# Nanobody substitutions against a DUF5615 domain protein

The target was a DUF5615 domain-containing protein from a Pyrinomonadaceae bacterium.

Target sequence: MKKKILLDHCLDWRLERYLPGHKVVTALDMGWDKVKNGALLSLAEGESFEVFITADQNLQYQQNLSGRTISIIVLVTQRNVLASLIPLAPKVLLTLETIQPGELVEVSA

Starting nanobody, numbered sequentially along the chain: QVQLQESGGGLVQAGGSLRLSCAASGRTDDILAMGWFRKAPGKEREFVAAIGRIGDRPYYADSVKGRFAFSRDNAKNTVYLQMNSLKPEDTAVYYCVALVRSYHGSIVSGLDLYWGQGTQVTVSS

All structures and binding effects described here were computed rather than measured.

## 1. Leu32Tyr, Gly52Tyr, Tyr59Ser and Leu113Thr

In the starting nanobody, the initial reference, Leu32 rested on target Thr98, Gly52 grazed Glu97, and Leu113 lay against Pro90 and Lys91. Tyr59 covered target Met1, Lys2, Gly21, His22 and Glu97, and hydrogen-bonded to the backbone from Pro20 to His22.

In terms of predicted binding, these substitutions were a large step backward. The variant could not be placed reliably on the target. Added bulk at 32 and 52 or lost packing at 59 and 113 could have been responsible.

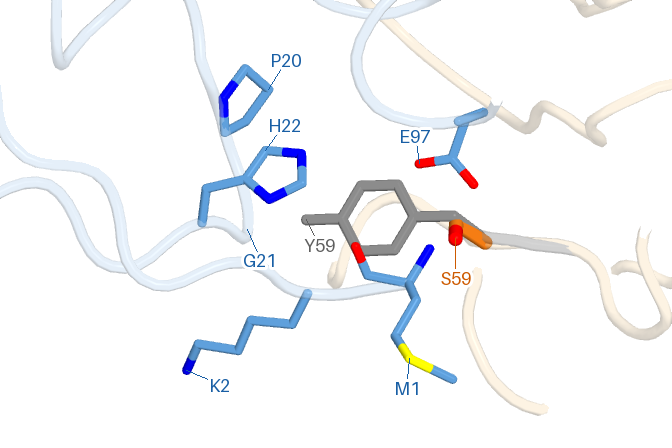
Tyr59Ser overlaid on the reference pose, with the old side chain gray, the new one orange, and target Met1, Lys2, Pro20, Gly21, His22 and Glu97 blue. Throughout, dashed lines are the polar contacts of just the one model drawn; some don't hold up in repeat predictions, and the text doesn't count them.

## 2. Ser109Ala

Ser109, in the nanobody's CDR3, had no lasting contact with the target.

With Ser109Ala, predicted binding stayed about where it was, and the reference was retained. Alanine made no lasting contact either, so the hydroxyl probably contributed little.

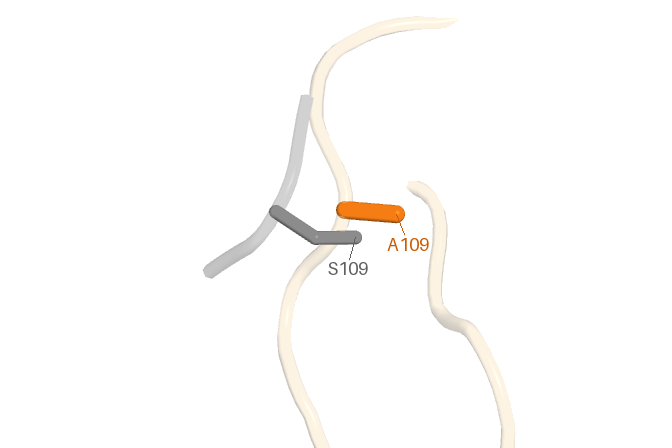
Ser109Ala, with no target residue near enough to draw.

## 3. Leu32Gln, Val97Gly and Leu111Arg

Binder Leu32 touched target Thr98 and Val97 sat on Leu94. Leu111 met target Val105 and made a backbone hydrogen bond to Lys91.

In this variant, the modelled association was much weaker than in the reference. Gln32 and Arg111 preserved the old contacts, and Arg111 added a salt bridge to target Glu103. However, Gly97 hardly reached Leu94, and binder Phe37 lost target Leu93. Poorer hydrophobic packing on this helix may have outweighed the new charge pair.

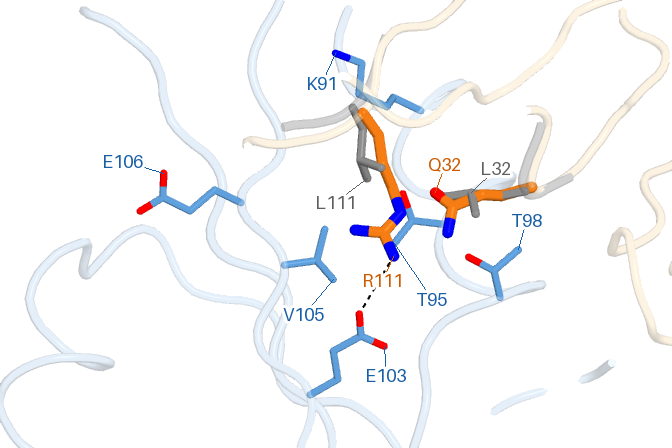
Leu111Arg and Leu32Gln with target Lys91, Thr95, Thr98, Glu103, Val105 and Glu106.

## 4. Asp112Glu

Asp112, in CDR3, only brushed target Lys91.

The Asp112Glu variant was predicted to keep roughly the same affinity and was not carried forward. Glutamate also only brushed Lys91, so the longer acid apparently found no useful salt bridge.

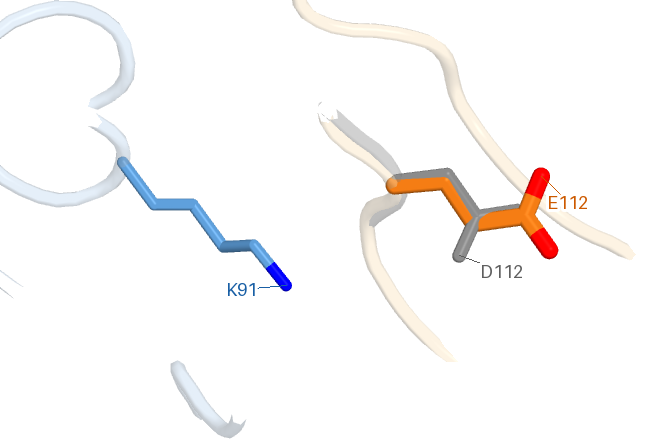
Asp112Glu beside target Lys91.

## 5. Tyr59Glu

Tyr59, in CDR2, spanned the target's N-terminus, Glu97 and the Pro20 to His22 loop, where it made backbone-directed hydrogen bonds.

Judged against the reference, the Tyr59Glu variant's predicted hold was firmer, and it became the new reference. Glu59 still lay against target Met1, Lys2, Gly21 and His22, but now hydrogen-bonded to the Lys2 backbone. Binder Arg57 gained a backbone-to-backbone hydrogen bond with Met1. Removing the ring may have let CDR2 settle more comfortably against the N-terminus.

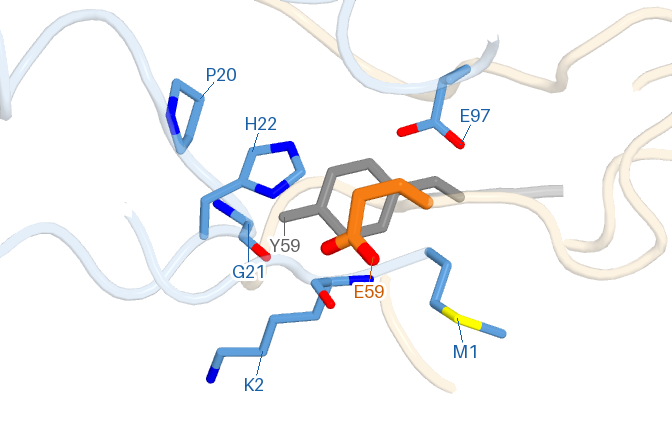
Tyr59Glu with target Met1, Lys2, Pro20, Gly21, His22 and Glu97.

## 6. Leu32Tyr, Gly35Lys, Ala50Leu and Leu113Val

Binder Leu32, Gly35, Ala50 and Leu113 all faced the target helix. Respectively, they touched Thr98, grazed Leu94, met Glu97, and covered Pro90 and Lys91.

For predicted binding, this set was a major setback, and no dependable complex emerged. The small residues at 35 and 50 probably left room for the helix that lysine and leucine would have filled, although neither substitution was tested alone.

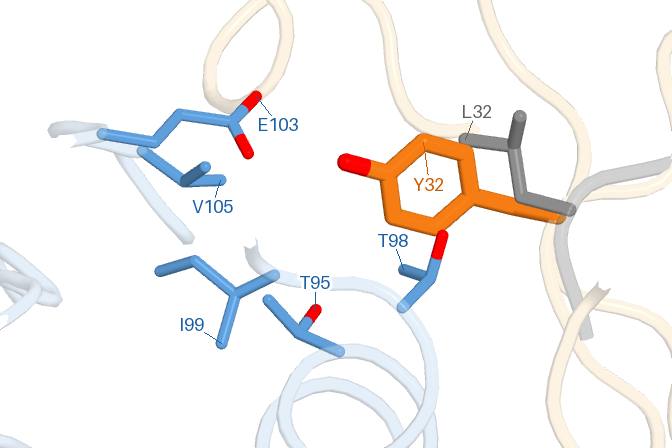
Leu32Tyr overlaid on the reference pose, with target Thr95, Thr98, Ile99, Glu103 and Val105.

## 7. Ala33Val, Met34Gln and Ile51Asn

Binder Ala33 sat on target Leu94, which Met34 just skimmed, while Ile51 lightly touched Glu97.

When it came to this trio, computed binding got much worse. Val33 reached target Leu94, Glu97 and Thr98, but Gln34 and Asn51 had no stable contact. Binder Arg57 lost Met1, Phe47 lost Pro20, and Glu59 came close to the like charge of target Glu97. Positions 34 and 51 usually point into a nanobody's core, so polar residues there may have unsettled the loops.

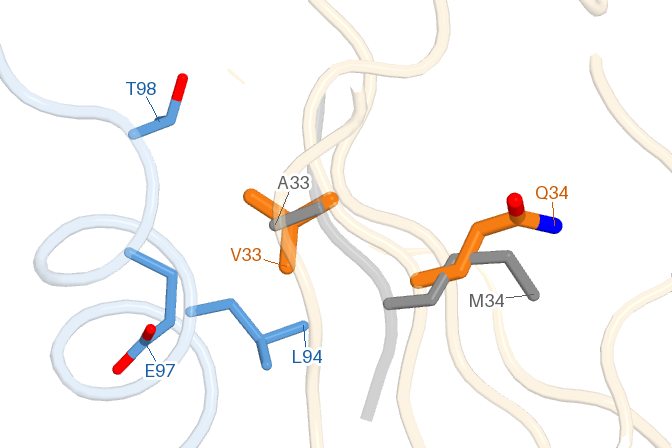
Ala33Val and Met34Gln with target Leu94, Glu97 and Thr98.

## 8. Ala50Met, Pro58Val, Ala98Met and Leu113Glu

Binder Ala50 met target Glu97, and Leu113 covered Pro90 and Lys91. Pro58 and Ala98 were only marginally in touch with Met1 and Leu94, respectively.

Here the predicted interaction was far weaker than in the reference, and the binding position was uncertain. Methionines in place of alanines may have crowded the interface or the fold. Any attraction between Glu113 and target Lys91 was insufficient to rescue the combination.

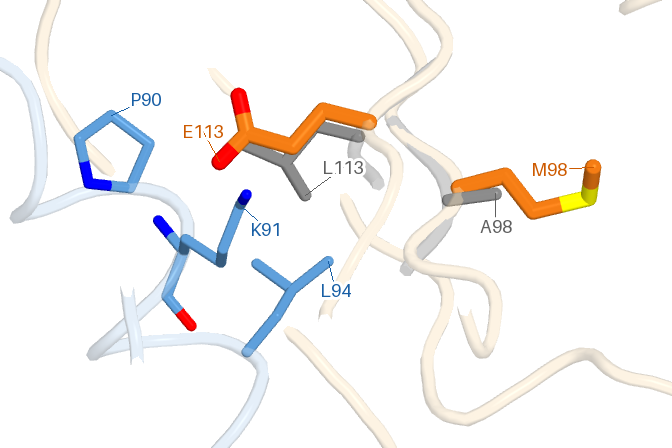
Leu113Glu and Ala98Met overlaid on the reference pose, with target Pro90, Lys91 and Leu94.

## 9. Ala33Phe, Arg57Tyr, Val97Met and Leu111Thr

Binder Ala33 and Val97 both pressed on target Leu94. Arg57 lay against Met1 and bonded to it through the backbone, while Leu111 made a backbone hydrogen bond to Lys91.

This variant was predicted to lose a great deal of affinity, and it gave no trustworthy arrangement. Enlarging both 33 and 97 plausibly overfilled the space around Leu94.

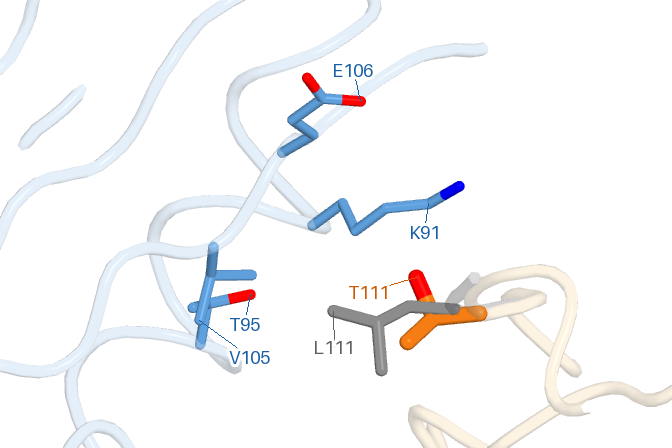
Leu111Thr overlaid on the reference pose, with target Lys91, Thr95, Val105 and Glu106.

## 10. Glu59Leu, Ile107Asn and Leu111Val

Binder Glu59 contacted target Met1, Lys2, Gly21 and His22, with a hydrogen bond to the Lys2 backbone. Ile107 had no persistent contact, and the Leu111 backbone bonded to Lys91.

Compared with the reference, this variant's modelled grip was firmer, and all three substitutions were carried forward. Leu59 kept only Gly21 and His22, Asn107 grazed target Gln60 and Tyr61, and Val111 rested on Val105. Binder Ser109 gained a backbone-to-backbone hydrogen bond with target Glu106, and Leu113 reached Leu94. Closer pairing of CDR3 with the target's C-terminal strand may have more than repaid the contacts lost at the N-terminus.

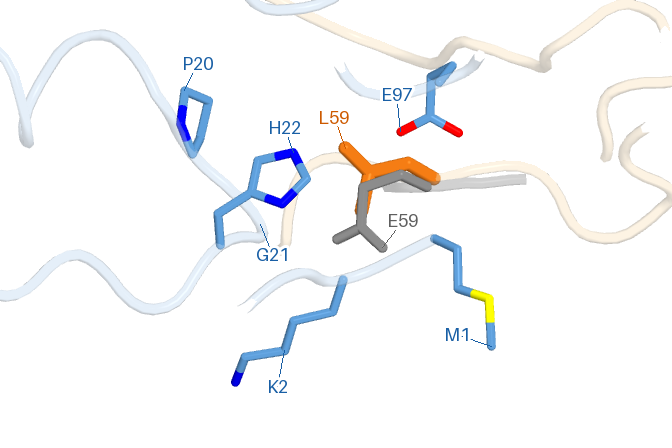
Glu59Leu with target Met1, Lys2, Pro20, Gly21, His22 and Glu97.

## 11. Ala50Leu, Leu59Asn and Val111His

Binder Ala50 now touched target Leu94, Leu59 lay on Gly21 and His22, and Val111 met Val105.

In predicted binding, these substitutions fell far behind the reference. Leu50 spread over target Leu93, Leu94 and Glu97, while Asn59 traded its loop contacts for a hydrogen bond to Glu97. His111 kept Val105 and made a backbone bond to Lys91. The added contacts did not explain the decline, but every variant that enlarged position 50 had fared badly, which suggested crowding.

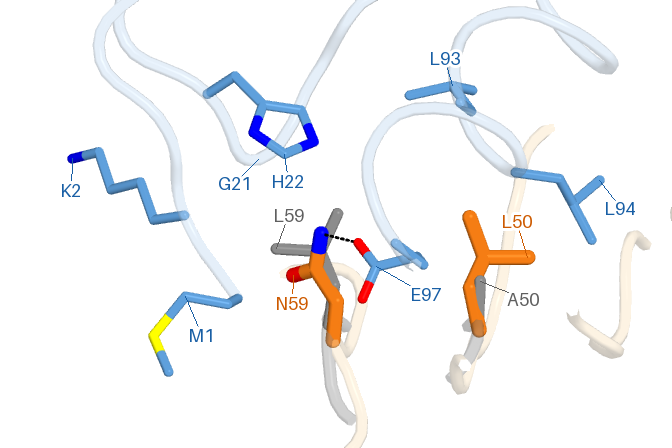
Leu59Asn and Ala50Leu with target Met1, Lys2, Gly21, His22, Leu93, Leu94 and Glu97.

## 12. Gly52Ser, Arg101Thr and Leu113Pro

Binder Gly52 skimmed target Glu97, Arg101 had no regular partner, and Leu113 covered Pro90, Lys91 and Leu94.

With these substitutions, expected binding got far worse, and the model found no convincing placement. Proline was a plausible cause, since it restricts the backbone and lacks leucine's reach, but the other changes could also have contributed.

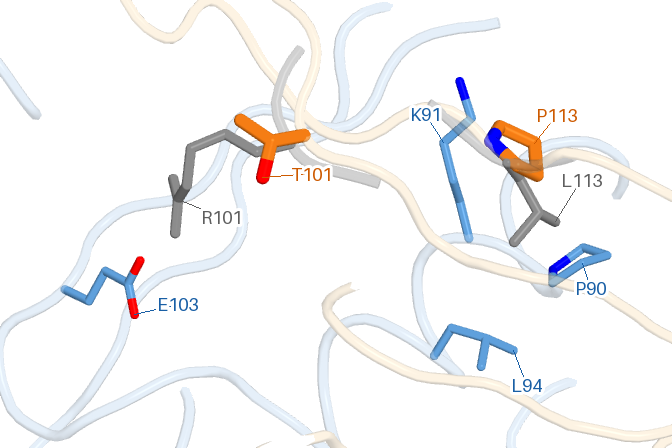
Leu113Pro and Arg101Thr overlaid on the reference pose, with target Pro90, Lys91, Leu94 and Glu103.

## 13. Gly52Ser, Arg57Met and Arg101Lys

Binder Gly52 and Arg57 both lightly touched target Glu97, and Arg57 also grazed Met1. Arg101 made no consistent contact.

In this variant, the computed association was weaker than in the reference. Ser52 pressed on target Glu97 and Thr98, Met57 lay on Met1, and Lys101 found no partner. Binder Ala33 lost Leu94, so even a small side chain at 52 may have nudged the helix away.

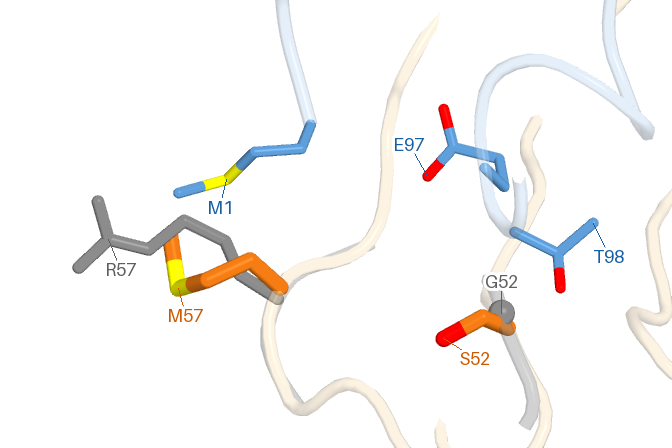
Arg57Met and Gly52Ser with target Met1, Glu97 and Thr98.

## 14. Leu32Asp, Arg101Lys, His104Tyr and Ser109Ala

Binder Leu32 rested on target Thr98, and Ser109 paired with Glu106 through the backbone. Neither Arg101 nor His104 engaged the target steadily.

The variant was predicted to gain affinity and became the reference. Asp32 kept Thr98, while Lys101 hydrogen-bonded to the Thr98 backbone and formed a salt bridge with target Glu103. Tyr104 hydrogen-bonded to Glu106, and Ala109 paired with the backbones of both Leu104 and Glu106. Binder Tyr103 and Asn107 also engaged target Glu103, although Leu99 lost Thr95.

CDR3 appeared to fit this acidic edge better as a whole. No single substitution could be credited, especially as Ser109Ala had been neutral earlier and Lys101 had found no partner in variant 13.

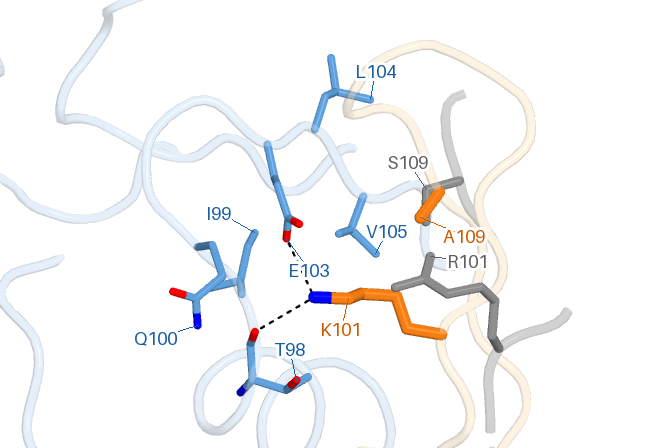
Ser109Ala and Arg101Lys with target Thr98, Ile99, Gln100, Glu103, Leu104 and Val105.

## 15. Asp32Ser, Arg57Phe, Tyr103Glu and Val108Tyr

Binder Asp32 touched target Thr98, and Arg57 grazed Met1 and Glu97. Tyr103 lay against target Glu103 and hydrogen-bonded to it, while Val108 met Gln60 and Leu104.

Against the reference, this variant's predicted hold was neither firmer nor looser, so it was not adopted. Ser32 and Phe57 behaved like their predecessors. The binder's new Glu103 made no stable contact, and Lys101 and Tyr104 lost their hydrogen bonds to Thr98 and Glu106. Tyr108 kept the valine's contacts and added packing and a hydrogen bond to target Glu106, perhaps offsetting those losses.

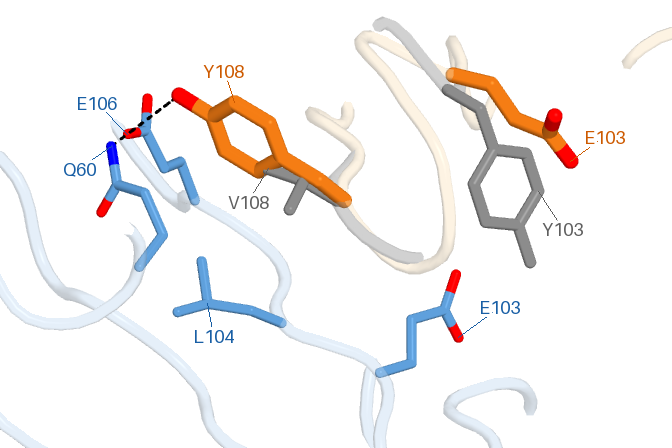
Val108Tyr and Tyr103Glu with target Gln60, Glu103, Leu104 and Glu106.

## 16. Leu113His

Leu113, near the end of CDR3, lay across target Pro90, Lys91 and Leu94.

In terms of predicted binding, Leu113His was a large step backward, leaving no reliable model of the complex. Here the effect belonged to one position. A rigid, polar ring probably fitted poorly against this largely nonpolar stretch of helix.

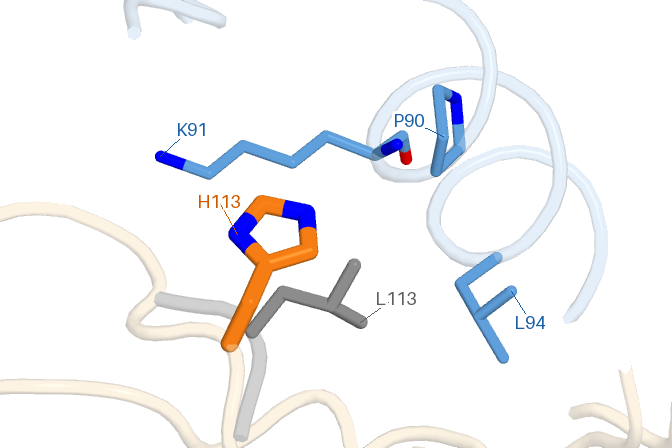
Leu113His overlaid on the reference pose, with target Pro90, Lys91 and Leu94.

## 17. Leu113Gln

The same binder leucine, covering target Pro90, Lys91 and Leu94, was replaced with glutamine.

For Leu113Gln, modelled binding stayed about the same, and the reference stood. Gln113 kept only Lys91. Binder Leu99 gained Lys91, while Asn107 and Val111 lost their packing on target Glu103 and Val105. Polarity alone therefore could not explain the histidine result, and glutamine's flexible chain may have adapted where the ring could not.

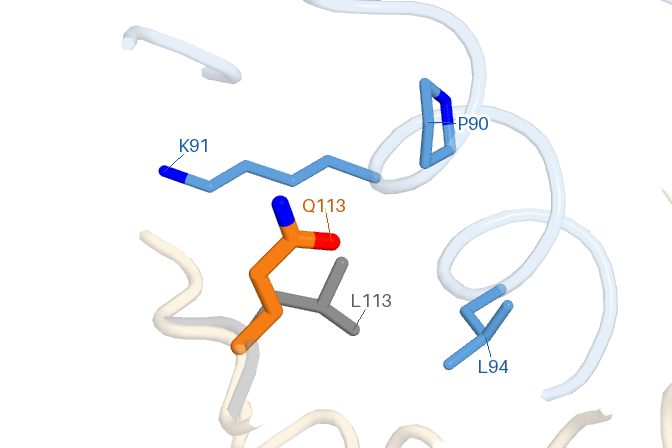
Leu113Gln with target Pro90, Lys91 and Leu94.

## What the predictions favored

The best design was variant 14, predicted to bind far better than the start and modelled with a confident interface. It carried Leu32Asp, Tyr59Leu, Arg101Lys, His104Tyr, Ile107Asn, Ser109Ala and Leu111Val.

Final sequence: QVQLQESGGGLVQAGGSLRLSCAASGRTDDIDAMGWFRKAPGKEREFVAAIGRIGDRPLYADSVKGRFAFSRDNAKNTVYLQMNSLKPEDTAVYYCVALVKSYYGSNVAGVDLYWGQGTQVTVSS

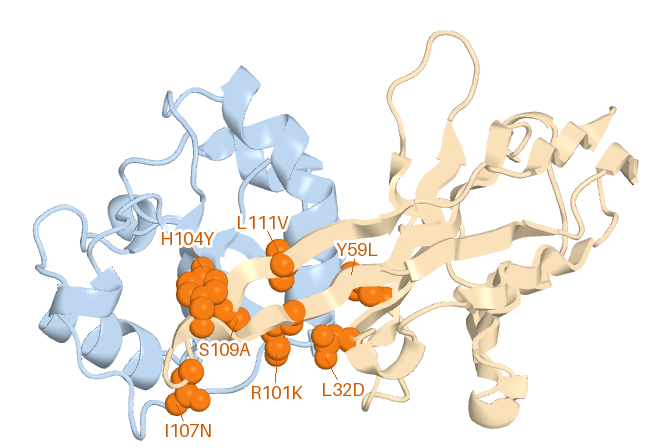
The whole final complex, with the target pale blue, the nanobody pale orange, and side chains that differ from the start as orange spheres.

The predictions favored a snug nonpolar surface against the target helix around Pro90, Leu93 and Leu94. Binder Ala33, Ala50, Val97, Leu99 and Leu113 supplied it, along with framework Phe37, Phe47 and Trp115, which were never varied. Position 113 accepted leucine or glutamine. At 59, glutamate did better than tyrosine, and leucine served in the best design, resting on target Gly21 and His22.

They also favored pairing the CDR3 backbone, through Asn107 and Ala109, with the target strand at Leu104 and Glu106. Binder Val108 and Val111 added compact packing, while Lys101, Tyr103 and Tyr104 offered a positive charge and hydrogen-bond donors to target Glu103 and Glu106.

The clearest thing to avoid was histidine at 113. Evidence from combined substitutions also argued against larger side chains at binder positions 33, 35, 50 and 52, tyrosine at 32, shrinking or enlarging Val97, and polar residues at 34 and 51.